Student: The target is a bacterial FAD-dependent monooxygenase.

Target sequence: MATPKILLVVGGGPAGMMTGLLFARAGVPVTVLEKHGDFPRDFRGDTVHPSTLTLFHELGLLDRLLEVPHQKLHQLGGRIAGRAYKLIDFRGLNVPAPYIALMPQWDLLDFIAKEARRYPGFTLRVRFESHA

Starting minibinder: EESLSEAFREFEKDRAKGKASDEDIQTLLEKVVEYFRKNGADFGFGSSSSISFEVFFSEDRFILIID

Predicted complex (target, then binder):
Amino acid sequence: MATPKILLVVGGGPAGMMTGLLFARAGVPVTVLEKHGDFPRDFRGDTVHPSTLTLFHELGLLDRLLEVPHQKLHQLGGRIAGRAYKLIDFRGLNVPAPYIALMPQWDLLDFIAKEARRYPGFTLRVRFESHA
Amino acid sequence: EESLSEAFREFEKDRAKGKASDEDIQTLLEKVVEYFRKNGADFGFGSSSSISFEVFFSEDRFILIID
């Protein structure tokens, strides 16, 4: 085989950071590159859906993730023609977290980065972190 | 159907036995991309409705580009 390969992930949003965490936990050296040095452009909340919360649960991270300030949405509704409707009710799902967790994206990313940095193979490069 | 976490656990078992290779890493990366493609709408990472993945393989690195 040729020389050992490295994994480079370009893009440090939730998908990129989760990829970095997964490979670092598995012992694969990984570098995540985030080209913007300014994480929060706004404070829009991120929704973390039950499928994603299940992944965190399977990794043993769900309890710690939920220590991040968040709101739980157990159902989603709306109004159609002036009538209130319950469009989605998560409480019937047979999953570890039958709700959506609403939290600031930057807190979600910070959580993932903190967990990934526990692994020696994980490197995150951002404009601000490159100063260190 | 094998979950993403199960795939990583199987890779770790193979690595502990000295059986993990660069080809196994490529397989895992492809599974990660497929997982996000299949579950992107259910993942809820931010407000982006279109996330694309480009994978590049070379002799010395694996590169995943996420837009």
């Amino acid at each position: 085989m040729a020389t050992p390969k490295i994994l480079l992930v370009v893009g440090g949003g939730p998908a990129g950071m989760m990829t970095g965490l997964l490979f670092a936990r598995a012992g694969v050296p990984v570098t995540v590159l985030e080209k913007h040095g300014d994480f929060p452009r706004d404070f829009r909340g991120d929704t973390v859906h039950p499928s994603t919360l299940t992944l965190f649960h399977e990794l043993g991270l769900l309890d710690r993730l939920l220590e991040v300030p968040h709101q739980k949405l157990h159902q989603l509704g709306g109004r159609i023609a002036g009538r209130a409707y319950k469009l989605i009710d998560f409480r019937g799902l047979n999953v570890p977290a039958p709700y959506i967790a609403l939290m600031p994206q930057w807190d979600l990313l910070d959580f993932i980065a903190k967990e990934a940095r526990r692994y020696p193979g994980f490197t995150l490069r951002v404009r601000f972190e490159s100063h260190a | 159907e094998e979950s993403l976490s199960e795939a990583f656990r199987e890779f770790e078992k193979d690595r502990a036995k000295g059986k993990a290779s660069d080809e196994d890493i490529q397989t895992l990366l492809e599974k990660v991309v497929e997982y996000f493609r299949k579950n992107g709408a259910d993942f809820g990472f931010g407000s982006s409705s279109s996330i694309s993945f480009e994978v590049f393989f070379s002799e010395d690195r694996f590169i995943l580009i996420i837009d």

All structures and binding outcomes here are computed, not measured.

What does the binder swap F62W do?

Tutor: Predicted affinity rises, and this variant becomes the reference, the design that swaps are made on and compared with. Like phenylalanine, Trp62 in strand 2 lies against target Lys5 and Leu7, with backbone hydrogen bonds to Ile6 and Leu8. Its larger ring may cover that surface more fully.

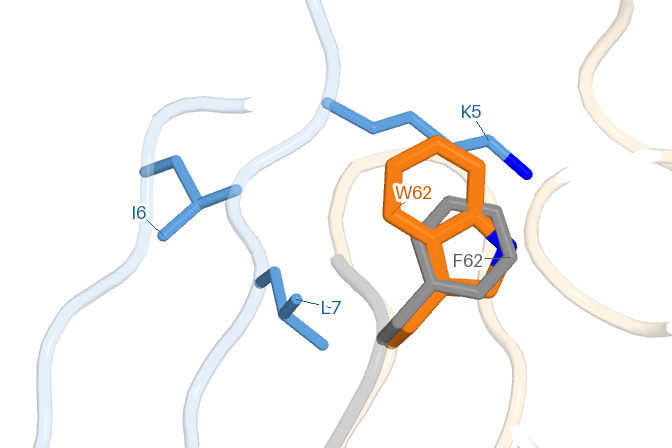
F62W, with the old side chain gray, the new one orange, and target Lys5, Ile6 and Leu7 blue. Each close-up shows one of several predicted models, with close polar atoms joined by dashes; the text follows the consensus of the predictions, so the two can differ.

Student: What about F11M, D60N and I63V together?

Tutor: They are predicted to be neutral, so the reference stays. Met11 in helix 1 keeps the contacts with target Ala26 and Val28. Loop residue Asn60 loses the backbone bond to target Ile6, and Val63 in strand 2 only grazes target Leu8, without evident net cost.

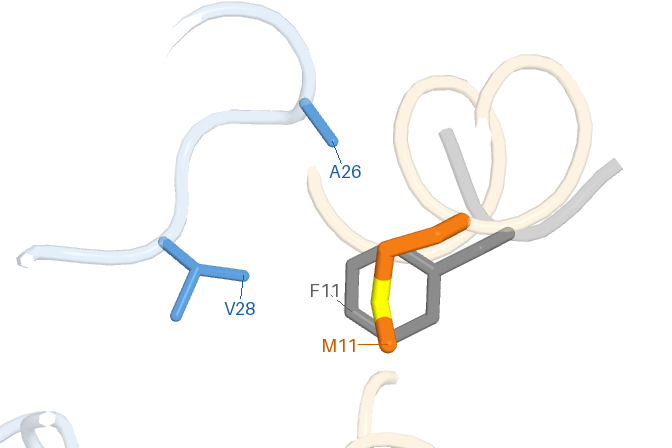
F11M beside target Ala26 and Val28.

Student: And F43W with V55R?

Tutor: This variant ranks better, and both swaps carry forward. In helix 2, the binder's Phe43 touches target Pro14 and Thr52. Tryptophan keeps those, reaches Met18 and Leu55, and hydrogen-bonds to Thr52. A broad ring with a hydrogen-bond donor plausibly suits this mostly nonpolar patch. Position 55 in strand 1 has no lasting target contact either way, but neither swap is tested alone.

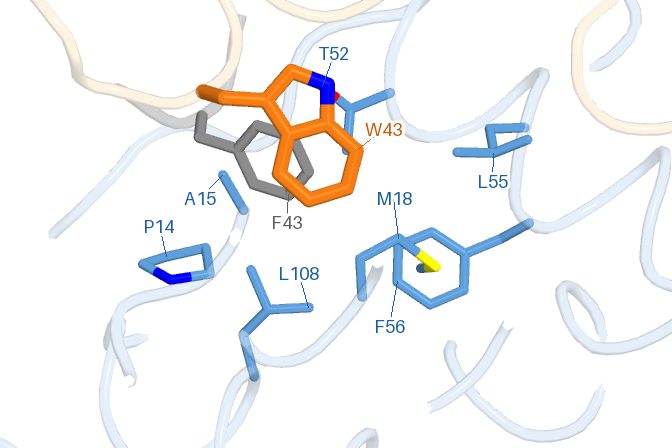
F43W among target residues including Pro14, Met18, Thr52 and Leu55.

Student: How do F45E, I51M and I63L fare?

Tutor: Computed binding goes up, making this the reference. Binder loop position 45 trades packing against target Ala15 for a backbone hydrogen bond to Asp46. Met51 in strand 1 now brushes target Ala15, while Leu63 still meets target Leu8. The binder's Asp42 also gains a backbone bond to target His49, and its Phe36 and Trp43 reach target Pro14 and Phe56, respectively. The region may settle more snugly, though no single swap can take the credit.

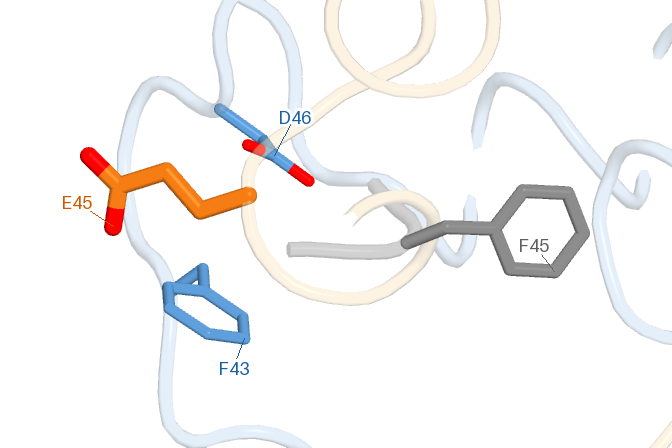
F45E near target Phe43 and Asp46, with the old binder overlaid on the new pose.

Student: What does D60N do alone?

Tutor: It is predicted to be deleterious, so Asp60 stays. The backbone bond to target Ile6 gives way to glancing contact, and binder Asp42 and Gly44 lose their backbone bonds to target His49 and Thr47. Removing the charge may shift how the binder sits. The earlier neutral combination suggests that the cost depends on the surrounding sequence.

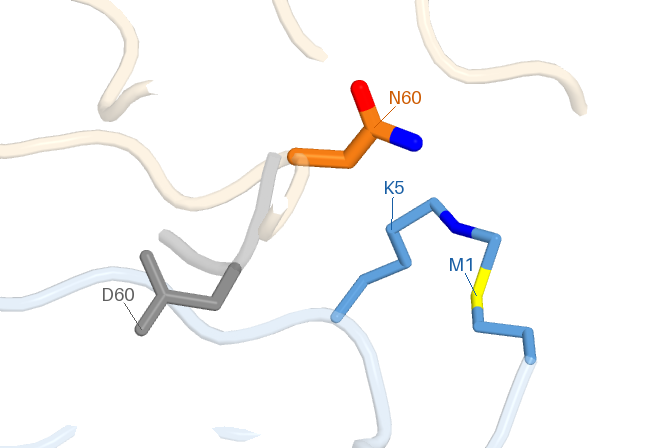
D60N near target Met1 and Lys5.

Student: What happens with F8W, F36I and I65V?

Tutor: Predicted affinity falls sharply, and none is kept. In helix 1, Trp8 leaves target Phe23 and picks up Arg25, Leu55 and Leu59, while binder Leu4 loses target Leu22. Ile36 in helix 2 retains target Ala15 but loses Pro14 and Met18. Val65 still meets target Val10. A displaced helix and thinner packing could both contribute.

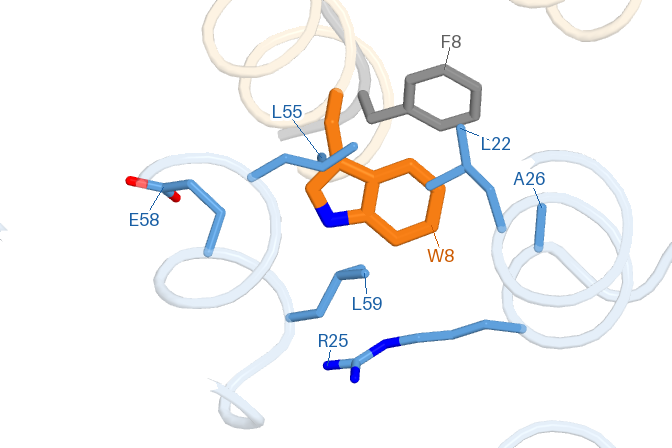
F8W near target Leu22, Arg25, Leu55 and Leu59, with the old binder overlaid on the new pose.

Student: And S21T with D60N?

Tutor: The pair ranks worse and is dropped. Binder loop position 21 makes no stable target contact before or after. The backbone bonds to target Ile6, Thr47 and His49 disappear just as with D60N alone, making that swap the likely cause.

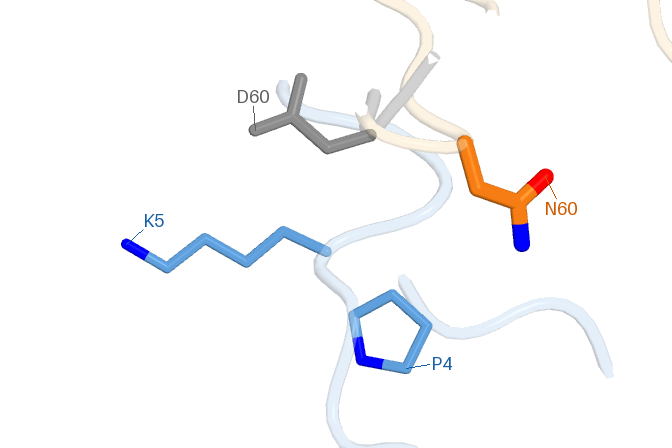
D60N beside target Pro4 and Lys5.

Student: What about L4T?

Tutor: It is predicted to diminish binding greatly, so Leu4 stays. This helix 1 leucine rests against target Leu22, whereas threonine finds no lasting partner. Being shorter, more polar and less suited to helices, threonine probably cannot supply that hydrophobic contact.

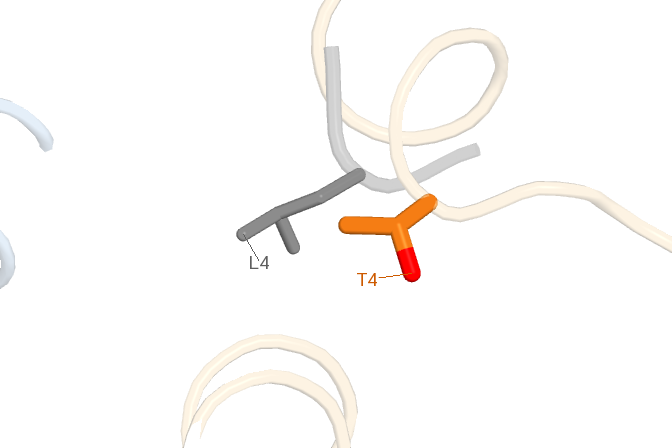
L4T, with the old binder overlaid on the new pose and no target residue near enough to draw.

Student: How about E1Q, S5A and E45D?

Tutor: Computed binding is about level, and the reference holds. Binder position 1 remains without a steady partner. Ala5 in helix 1 touches target Glu58 but loses serine's hydrogen bond to it. Asp45 gives up the backbone bond to target Asp46 and puts a like charge nearby. These contacts look unfavorable and do not explain the tolerance.

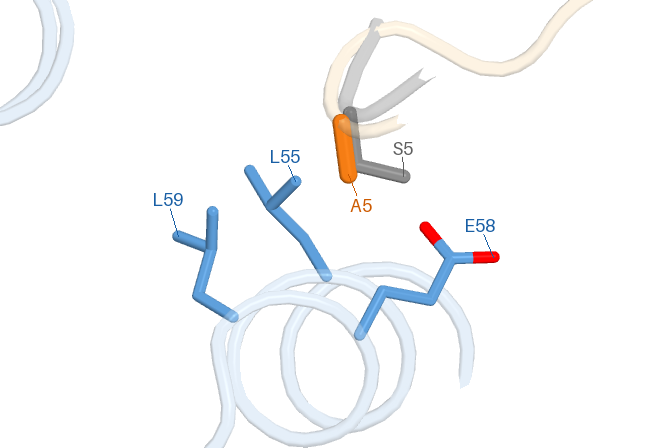
S5A near target Leu55, Glu58 and Leu59.

Student: What do V32H and D60V do?

Tutor: The variant ranks far worse and is set aside. In the reference, Val32 in helix 2 sits against target Thr19, and Asp60 bonds to target Ile6. The variant's placement is too uncertain to read new contacts from. A bulkier, polar histidine may fit poorly, but either swap could be responsible.

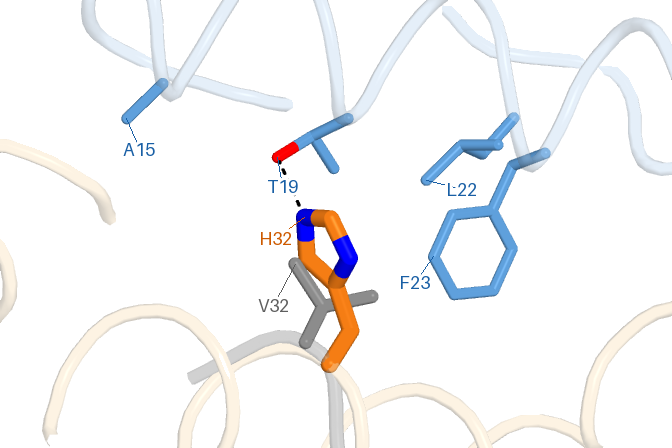
V32H with target Ala15, Thr19, Leu22 and Phe23.

Student: And S5A by itself?

Tutor: It is predicted to be neutral and is not adopted. Alanine again touches target Glu58 without the hydrogen bond, and binder Val32 slips off target Thr19. Neither lost interaction appears essential.

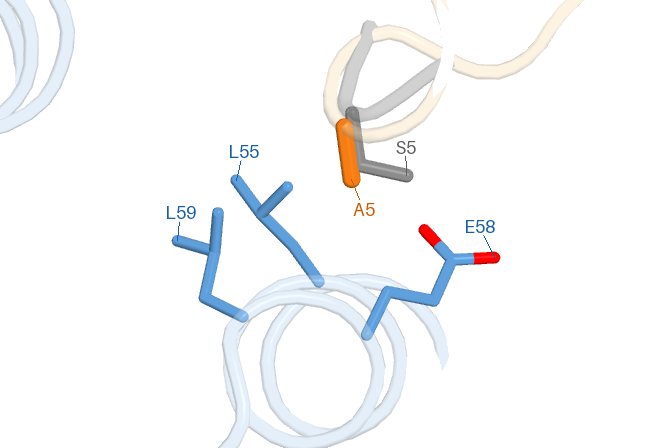
S5A beside target Leu55, Glu58 and Leu59.

Student: What about F8Y with R61E?

Tutor: Computed binding goes down steeply, so both are discarded. Tyr8 hydrogen-bonds to the backbone of target Leu22 but loses Phe23, and binder Leu4 comes away from target Leu22. In strand 2, Glu61 only skims target Ile6, where arginine lies against it. The resemblance to the F8W variant suggests that a larger, more polar ring unsettles helix 1, though neither variant isolates position 8.

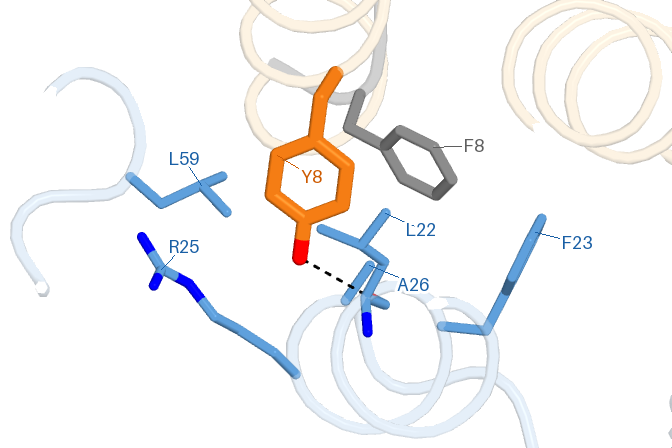
F8Y among target Leu22, Phe23, Arg25, Ala26 and Leu59.

Student: How do D42N, W43F and D60N fare?

Tutor: Together they are predicted to be strongly deleterious, and the reference stands. Binder Phe43 lacks tryptophan's contacts with target Met18, Leu55 and Phe56 and its hydrogen bond to Thr52. Asn42 keeps target His49 and Ser51 but loses the backbone bond to Thr52, while Asn60 again loses its bond to target Ile6. The drop exceeds that for D60N alone, suggesting that the helix 2 swaps add to the cost.

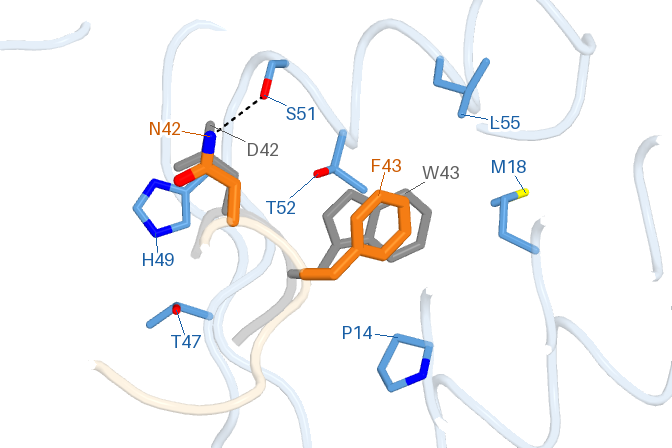
W43F and D42N near target residues including Met18, His49, Ser51 and Thr52.

Student: What does R61Q do?

Tutor: Predicted affinity hardly moves, and Arg61 stays. Glutamine lies against target Ile6 as arginine does, so the positive charge seems dispensable.

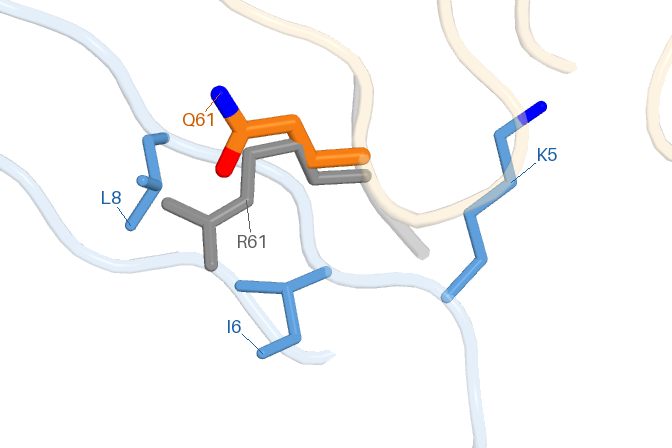
R61Q beside target Lys5, Ile6 and Leu8.

Student: And R15K, S47P and E59K?

Tutor: This variant ranks about the same, leaving the reference in place. Lys15 in helix 1 preserves the contact with target Gly27. In the binder's loops, Pro47 loses faint contacts with target Pro14 and Gln105, and position 59 grazes target Lys5 with either charge. Such light contacts probably contribute little.

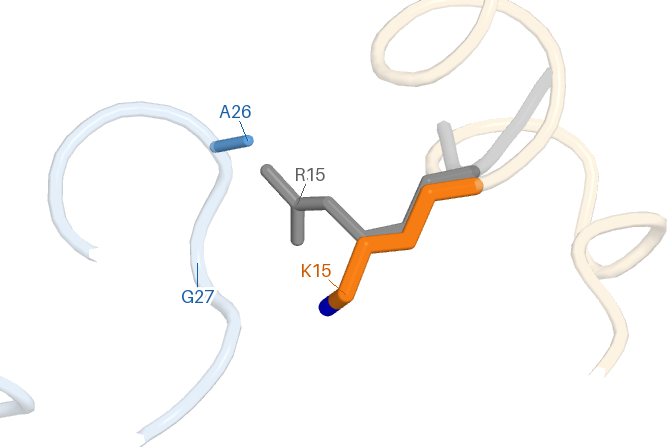
R15K near target Ala26 and Gly27.

Student: What about L28F?

Tutor: Computed binding is essentially unchanged, so Leu28 remains. In helix 2, phenylalanine keeps target Phe23 and adds Leu22, but binder Leu4 loses target Leu22 and binder Phe8 loses target Phe23. The ring may simply take over surface its neighbors already cover.

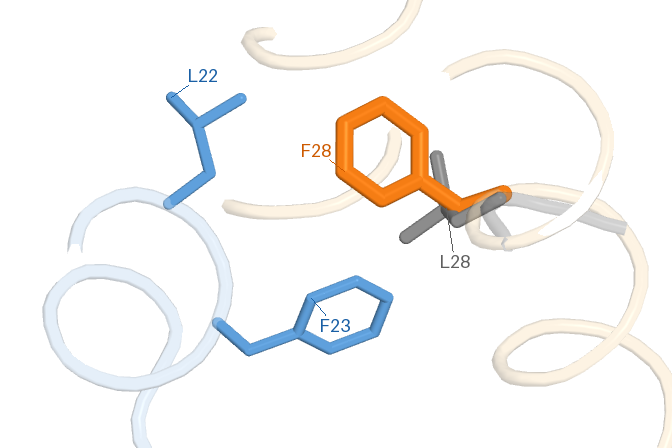
L28F beside target Leu22 and Phe23.

Student: Which design is best overall?

Tutor: The one carrying F43W, F45E, I51M, V55R, F62W and I63L, which ranks far better than the start and has a confidently predicted interface.

Final sequence: EESLSEAFREFEKDRAKGKASDEDIQTLLEKVVEYFRKNGADWGEGSSSSMSFERFFSEDRWLLIID

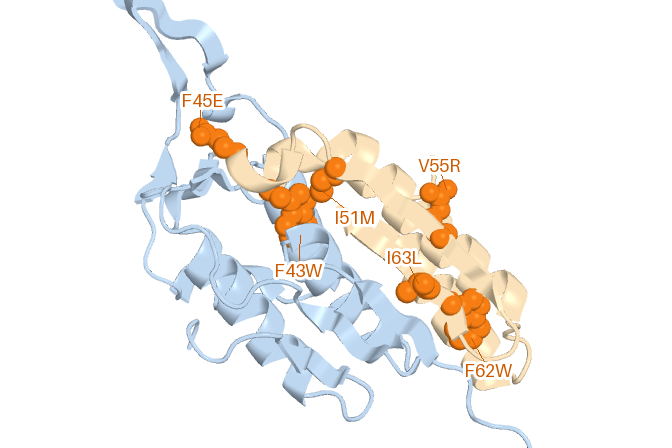
The final complex, with the target pale blue, the binder pale orange and the changed side chains as orange spheres.

Student: So what does this target want from a binder?

Tutor: The predictions favor backbone pairing combined with fitted hydrophobic packing. Binder residues 60 to 66 run along target Ile6 to Val10, with aspartate preferred at 60, tryptophan at 62, and aliphatic side chains following. On the helices, Leu4 and Phe8 cover target Leu22, with Phe8 also reaching target Phe23 and Ala26. The aromatic Phe36 and Trp43 cover target Pro14 and Met18, and Trp43 hydrogen-bonds to target Thr52. Binder Asp42, Gly44 and Glu45 add backbone bonds to target His49, Thr47 and Asp46.

Binder positions 5, 15, 28 and 59 tolerate the swaps tried, and 61 accepts glutamine. The predictions argue against a short polar residue at 4 and asparagine at 60. With less certainty, since the swaps come in groups, they also disfavor a larger or more polar ring at 8, histidine at 32, and smaller side chains at 36 and 43.